# Reading a minibinder interface on a putative cadmium-transporting ATPase

Target, from a putative cadmium-transporting ATPase of Eubacteriales: MKKIYALENVTCTHCAQVTEAHVNSLTGVTSAMVSFKLKKLTVNMDDDKEAEIDSQIQKILAKPFYCKNCPNR

Starting minibinder, 87 residues: SMMLKKKRKAKKIVNKGKKIIKKGKEPKKNRKKFKKLMKKMAPLLYPILPPAIQKQHGDIYIAKALRIAKAPSDEGLESVMEIIDNP

Predicted complex (target, then binder):
Amino acid sequence: MKKIYALENVTCTHCAQVTEAHVNSLTGVTSAMVSFKLKKLTVNMDDDKEAEIDSQIQKILAKPFYCKNCPNR
Amino acid sequence: SMMLKKKRKAKKIVNKGKKIIKKGKEPKKNRKKFKKLMKKMAPLLYPILPPAIQKQHGDIYIAKALRIAKAPSDEGLESVMEIIDNP
Repeated sequence: MKKIYALENVTCTHCAQVTEAHVNSLTGVTSAMVSFKLKKLTVNMDDDKEAEIDSQIQKILAKPFYCKNCPNR
Repeated sequence: SMMLKKKRKAKKIVNKGKKIIKKGKEPKKNRKKFKKLMKKMAPLLYPILPPAIQKQHGDIYIAKALRIAKAPSDEGLESVMEIIDNP
């Protein structure tokens, strides 16, 4: 199944890529792609693991997206 | 100079990958060619990144290229183009 998540709090492209990498590491995620321009995360996942994966993604996205040490800031 | 050359080469590889996805003929042969292009592109992305990002997060960009190689998509290639244009 495919789900789309809003990335309203993401402030840099590198933070978005770190988030993408984290979501791709989740068991049952078949693919995940971030668009910083569109502020969205598109995730394809196993149907039978949707509730667990959705809970983990919400926890990842709840973290502050700030890069105190980001060289682009 | 060298950085602009690597950017241009990386964009050229992304565009070649897009053409491969459009063709659709001979899926196994096209998959092999696409995988080869993504492996060629990955080291070109690394020097485009700011030095601090290379030290902290360089491996996630290489892993991203490998994920795209395993599952070719227009969305994947566009996300790489976004990185090239906004390092």

The site centres on a target helix bearing Thr13, His14, Gln17, Val18, Glu20, Ala21 and Asn24. Flanking it are the target's Met33 to Lys37 stretch and its loop around Pro71. The binder meets this surface mainly through helices 3, 4 and 5.

All structures and binding changes here come from a computational model, not from measurement. Each design mutates the incumbent, the best binder so far. Residues belong to the binder unless identified as the target's.

## Design 1

Problem: Can H57N/E82I be regarded as beneficial for predicted binding?

Solution: No, it is strongly detrimental. In the incumbent, loop residue His57 rests against target Val18, while Glu82 in helix 5 hydrogen-bonds to the backbone of target Phe36 and Lys37. Isoleucine cannot make those bonds, but the variant has no reliable pose, and either mutation could be responsible.

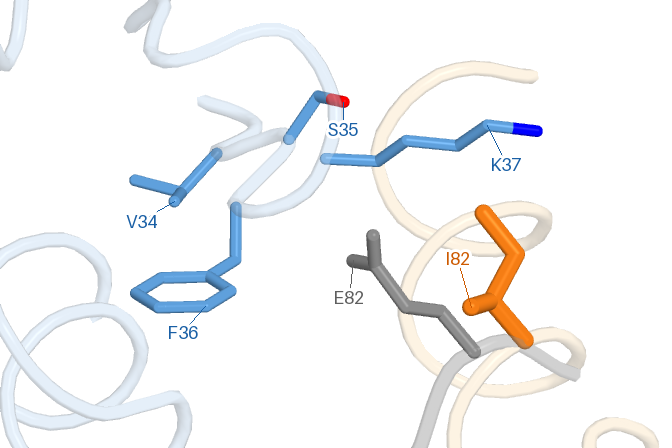
E82I overlaid on the earlier pose, with the old side chain gray, the new one orange, and target residues, including Phe36 and Lys37, blue. Only one of the repeated predictions is pictured each time, with dashes for its possible hydrogen bonds; the text counts only contacts that most of the models share.

## Design 2

Problem: Would P47E/I53R/Q56E be expected to raise or lower binding?

Solution: Raise it, most likely. Arg53 in helix 3 keeps isoleucine's packing against target His14 and Pro71. Loop residue 56 gains a hydrogen bond from its backbone to that histidine, which Tyr61 now also leans on. Position 47 stays out of steady contact. No mutation earns sole credit, and all three carry forward.

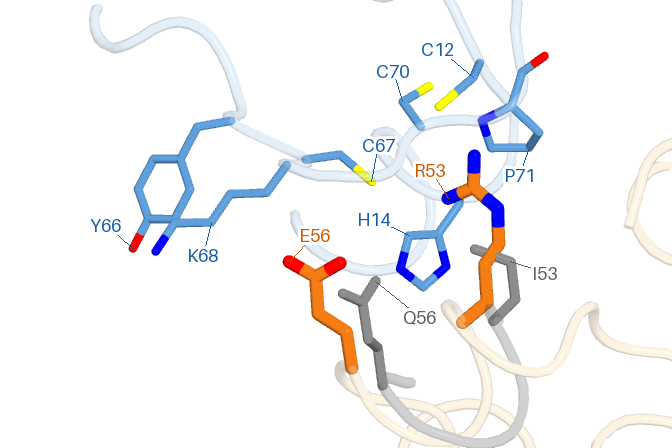
I53R/Q56E with target His14, Cys67 and Pro71.

## Design 3

Problem: How does N86H alter the modelled interaction?

Solution: It leaves it essentially unaltered. In helix 5, a hydrogen bond from Asn86's backbone to target Thr13 gives way to histidine packing on the same residue, plausibly an even trade. The incumbent stays.

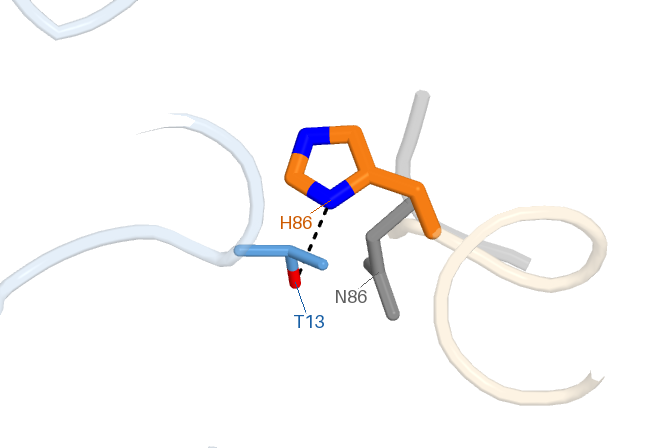
N86H beside target Thr13.

## Design 4

Problem: Could you check whether R67Q/I68M improves on the incumbent?

Solution: It is predicted to be a poorer binder. Arg67 in helix 4 forms a salt bridge with target Glu20 and lies against target Asn24. Neutral glutamine hydrogen-bonds to that asparagine but loses the charge pairing, a likely cost. Met68 only grazes target Met33.

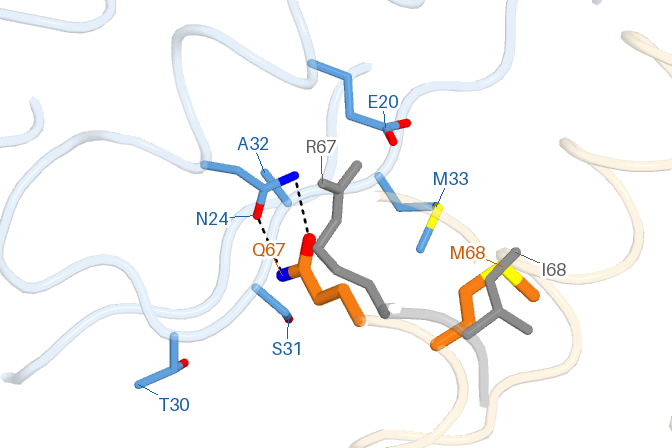
R67Q/I68M with target Glu20, Asn24 and Met33.

## Design 5

Problem: E75K/V80I is claimed to beat the incumbent. Agree or disagree?

Solution: Agree, it is predicted to bind better. Neither helix 5 position had a steady target contact, and Ile80 still has none. Lys75 even approaches the like-charged target Lys2. The contacts do not explain the gain, but both mutations are kept.

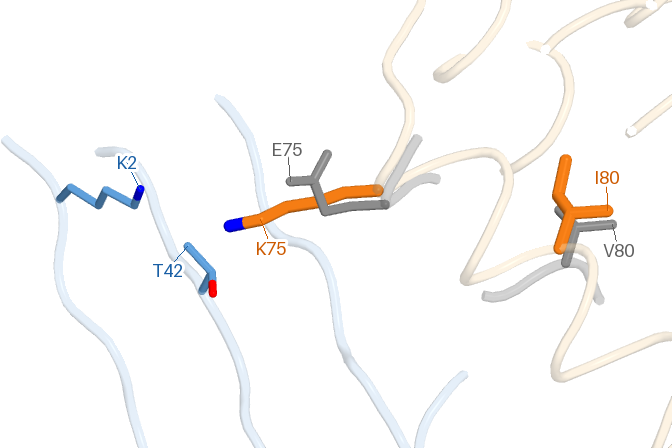
E75K/V80I with target Lys2 and Thr42.

## Design 6

Problem: Is H57W predicted to bind more tightly or more loosely than the incumbent?

Solution: Much more loosely. Tryptophan still meets target Val18, but Arg53 loses its packing on target His14. The larger ring may crowd this part of the interface.

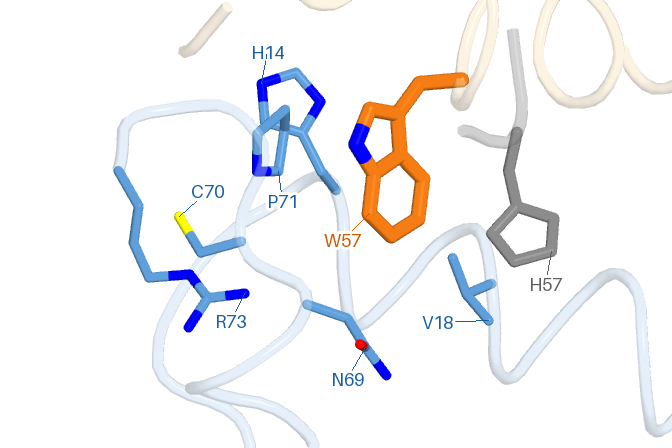
H57W with target His14, Val18 and Pro71.

## Design 7

Problem: Does Y61R/S79Y benefit modelled engagement of the target?

Solution: No, it is very detrimental. Tyr61 in helix 4 hydrogen-bonds to target His14 and packs against it and target Gln17, while Ser79 in helix 5 skims the surface near target Met33. The variant cannot be placed confidently. Losing the ring at 61, adding bulk at 79, or both could account for this.

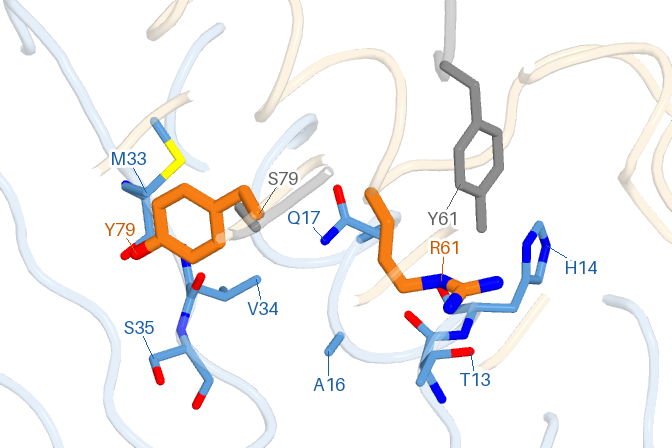
Y61R/S79Y overlaid on the earlier pose, with target His14, Gln17 and Met33.

## Design 8

Problem: Should we expect R53E/Y61N to raise or lower binding?

Solution: Lower it, most likely. Position 53 trades packing on target His14 for a hydrogen bond to target Asn69. The short Asn61 also loses that histidine and merely brushes target Gln17. His57 and Ile60 lose their contacts with target Val18 and Ala21 respectively, suggesting a looser fit along the helix.

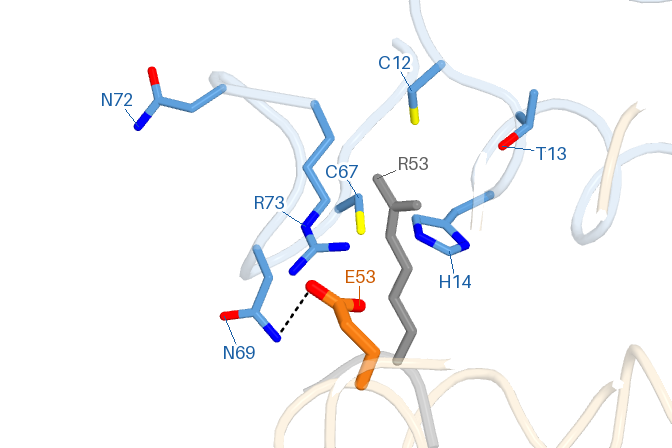
R53E with target His14 and Asn69.

## Design 9

Problem: What does P87Q do to the predicted interaction?

Solution: It enhances it. Neither proline nor glutamine at the binder's C-terminus touches the target steadily, so the contacts offer no explanation. Gln87 joins the incumbent.

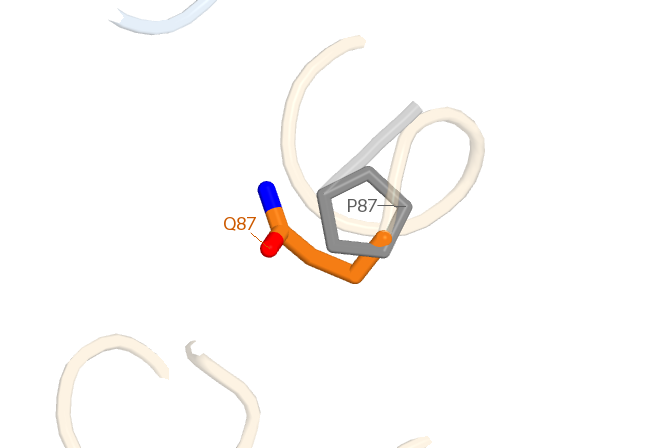
P87Q, with no target residue close enough to draw.

## Design 10

Problem: Is the E56Y/I83L version a better binder than the incumbent?

Solution: No, it is computed to be far poorer. Glu56 by now only grazes target His14 and Pro71, whereas Tyr56 rests on target Lys68. Leu83 in helix 5 keeps isoleucine's contact with target Gln17. Other contacts appear along target Met33 to Ser35, so the contacts leave the drop unexplained.

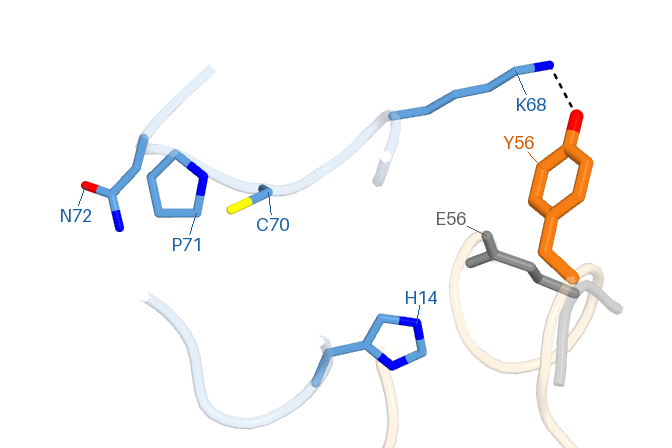
E56Y with target His14, Lys68 and Pro71.

## Design 11

Problem: Would you agree or disagree that K7I/R53I beats the incumbent?

Solution: Disagree; predicted binding is about equal. Position 7 in helix 1 has no steady target contact either way. Ile53 packs against target His14 as arginine does, although Tyr61 loses its packing there. A positive charge at 53 seems dispensable, but the incumbent stays.

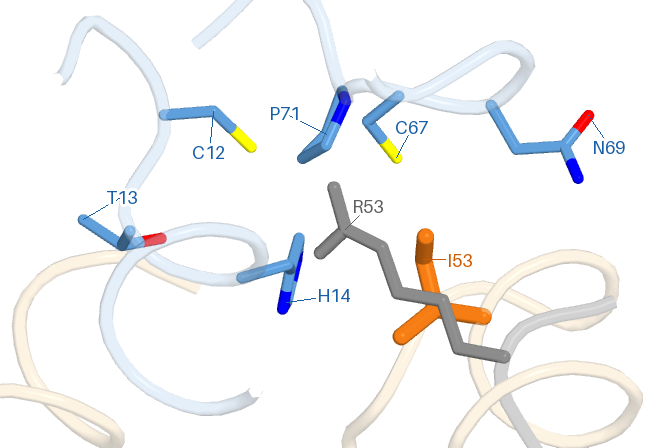
R53I with target His14 and Pro71.

## Design 12

Problem: Does R67Q alone make predicted binding tighter or looser?

Solution: Looser. Glutamine gives up the salt bridge to target Glu20 and only brushes target Asn24 and Ser31. Separated from I68M, this mutation is enough to do harm, which supports a role for the charge pair.

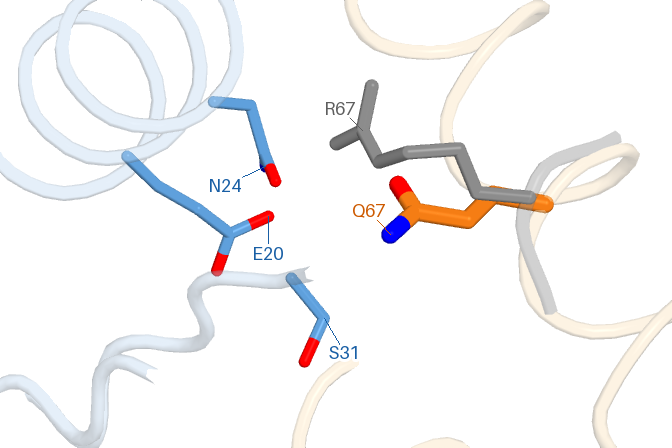
R67Q with target Glu20, Asn24 and Ser31.

## Design 13

Problem: Can R53H be considered beneficial for computed binding?

Solution: Yes, it is beneficial. Where arginine packs only on target His14, histidine also meets target Pro71. Glu56 regains its backbone hydrogen bond to target His14, and both Glu56 and His57 now reach target Phe65. The compact ring may let the neighbouring binder loop settle closer. His53 carries forward.

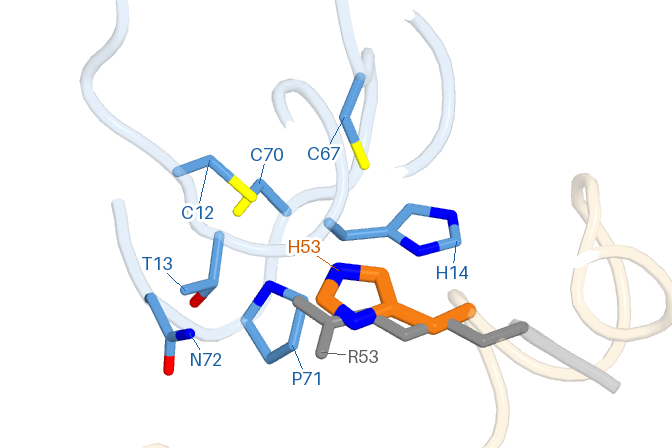
R53H with target His14, Cys70 and Pro71.

## Design 14

Problem: Would I60Q/G76M/N86T be expected to raise or lower binding?

Solution: Lower it sharply, most likely. Ile60 in helix 4 covers target Gln17, Val18 and Ala21, a largely nonpolar patch that may suit glutamine poorly. Gly76 lies just against target Met33, perhaps leaving little room for methionine, and Asn86 touches target Thr13. No dependable pose emerges, and the three effects cannot be separated.

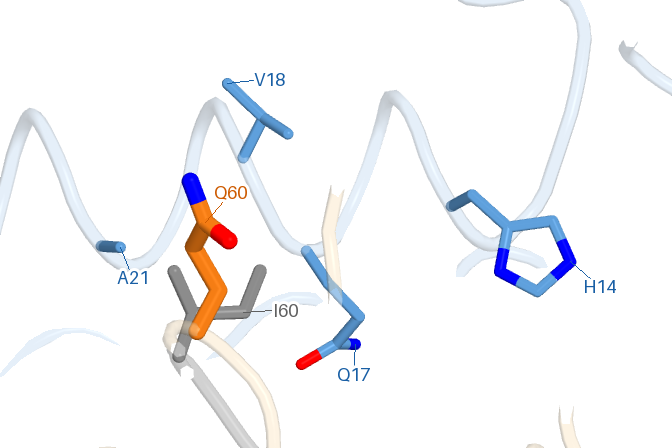
I60Q with target Gln17, Val18 and Ala21.

## Design 15

Problem: How does L4M/H53I change the modelled interaction?

Solution: It diminishes it. Position 4 in helix 1 makes no lasting target contact. Ile53 keeps target His14 but exchanges target Pro71 for Asn69. Glu56's backbone hydrogen bond and the loop's contacts with target Phe65 disappear, making position 53 the likelier cause.

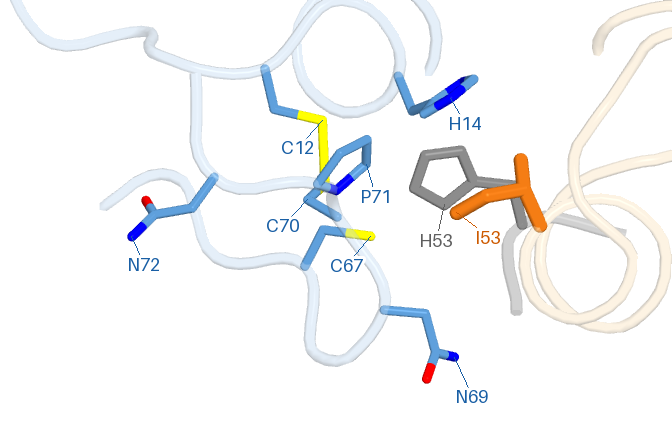
H53I with target His14, Asn69 and Pro71.

## Design 16

Problem: Could you judge whether S79T makes a better binder than the incumbent?

Solution: It is predicted to be a far poorer one. Ser79 sits against target Met33, and with threonine the model finds no convincing pose. Threonine adds only a methyl group, so space here is probably tight, which also fits the result for Y61R/S79Y.

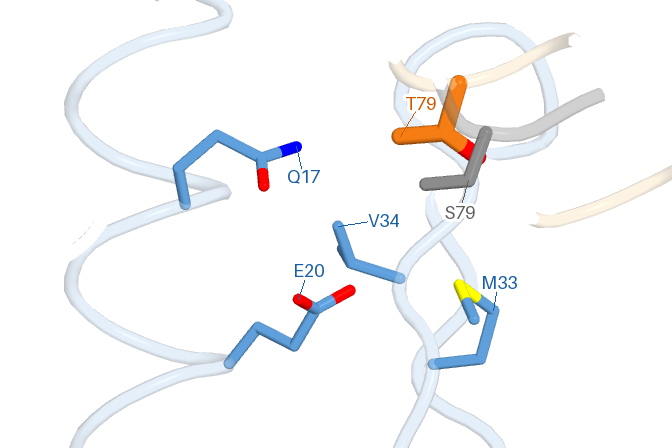
S79T with target Gln17, Glu20, Met33 and Val34.

## Design 17

Problem: The claim is that A52K/H53I outperforms the incumbent. Agree or disagree?

Solution: Disagree; it is expected to bind worse. Lys52 in helix 3 packs against target Asn69, which alanine only grazed, and Ile53 retains target His14 and Pro71. Yet Glu56's hydrogen bond and the contacts with target Phe65 vanish again, suggesting that histidine matters through its effect on its neighbours.

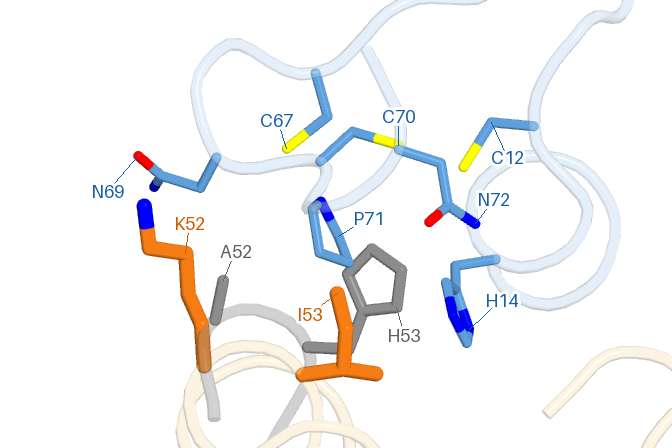
A52K/H53I with target His14, Asn69 and Pro71.

## Design 18

Problem: Is E56R/Y61M modelled to bind more tightly or more loosely than the incumbent?

Solution: Far more loosely. Glu56 and Tyr61 both hydrogen-bond to target His14, and they lie against target Phe65 and Gln17 respectively. Arginine reverses the charge at 56, while methionine removes the ring and hydroxyl at 61. Either could be why the variant lacks a trustworthy pose.

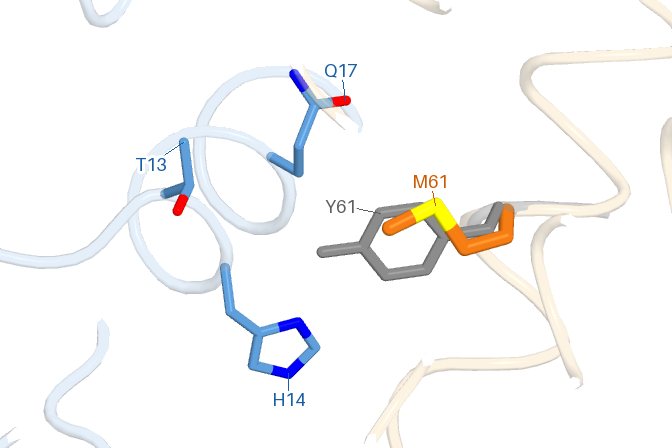
Y61M overlaid on the earlier pose, with target Thr13, His14 and Gln17.

## What this target wants

The best overall is design 13, which carries P47E/I53H/Q56E/E75K/V80I/P87Q relative to the start. It is predicted to bind far better than the start, with a confidently modelled interface.

Its sequence: SMMLKKKRKAKKIVNKGKKIIKKGKEPKKNRKKFKKLMKKMAPLLYEILPPAHQKEHGDIYIAKALRIAKAPSDKGLESIMEIIDNQ

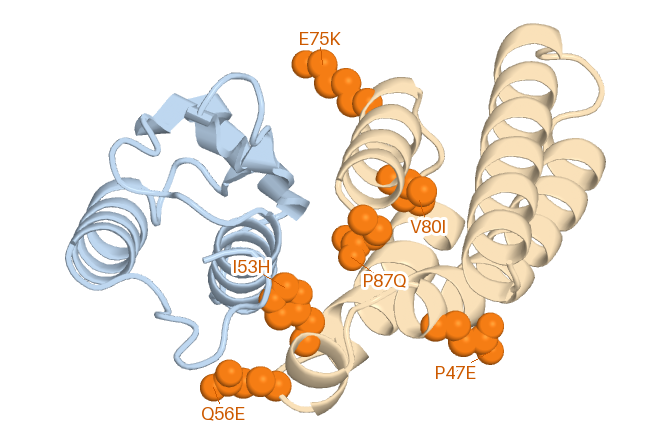
The final complex, with the target pale blue, the binder pale orange, and side chains that differ from the start as orange spheres.

Along the target helix, the predictions favor nonpolar Ile60 over target Val18 and Ala21, aromatic, hydrogen-bonding Tyr61 at target His14, and positive Lys64 and Arg67 beside target Glu20. In helix 5, they favor a small Ser79 against target Met33 and a hydrogen-bond acceptor, Glu82, at the backbone of target Phe36 and Lys37. The evidence for positions 60, 61 and 82 comes from combined mutations, and that for 64 from contacts alone.

Against target His14 and Pro71, the predictions prefer histidine at 53 to arginine or isoleucine, with Glu56 and His57 reaching target Phe65. They disfavor extra bulk at 57 or 79 and loss of the charge at 67, and every design that removes the ring at 61 fares worse.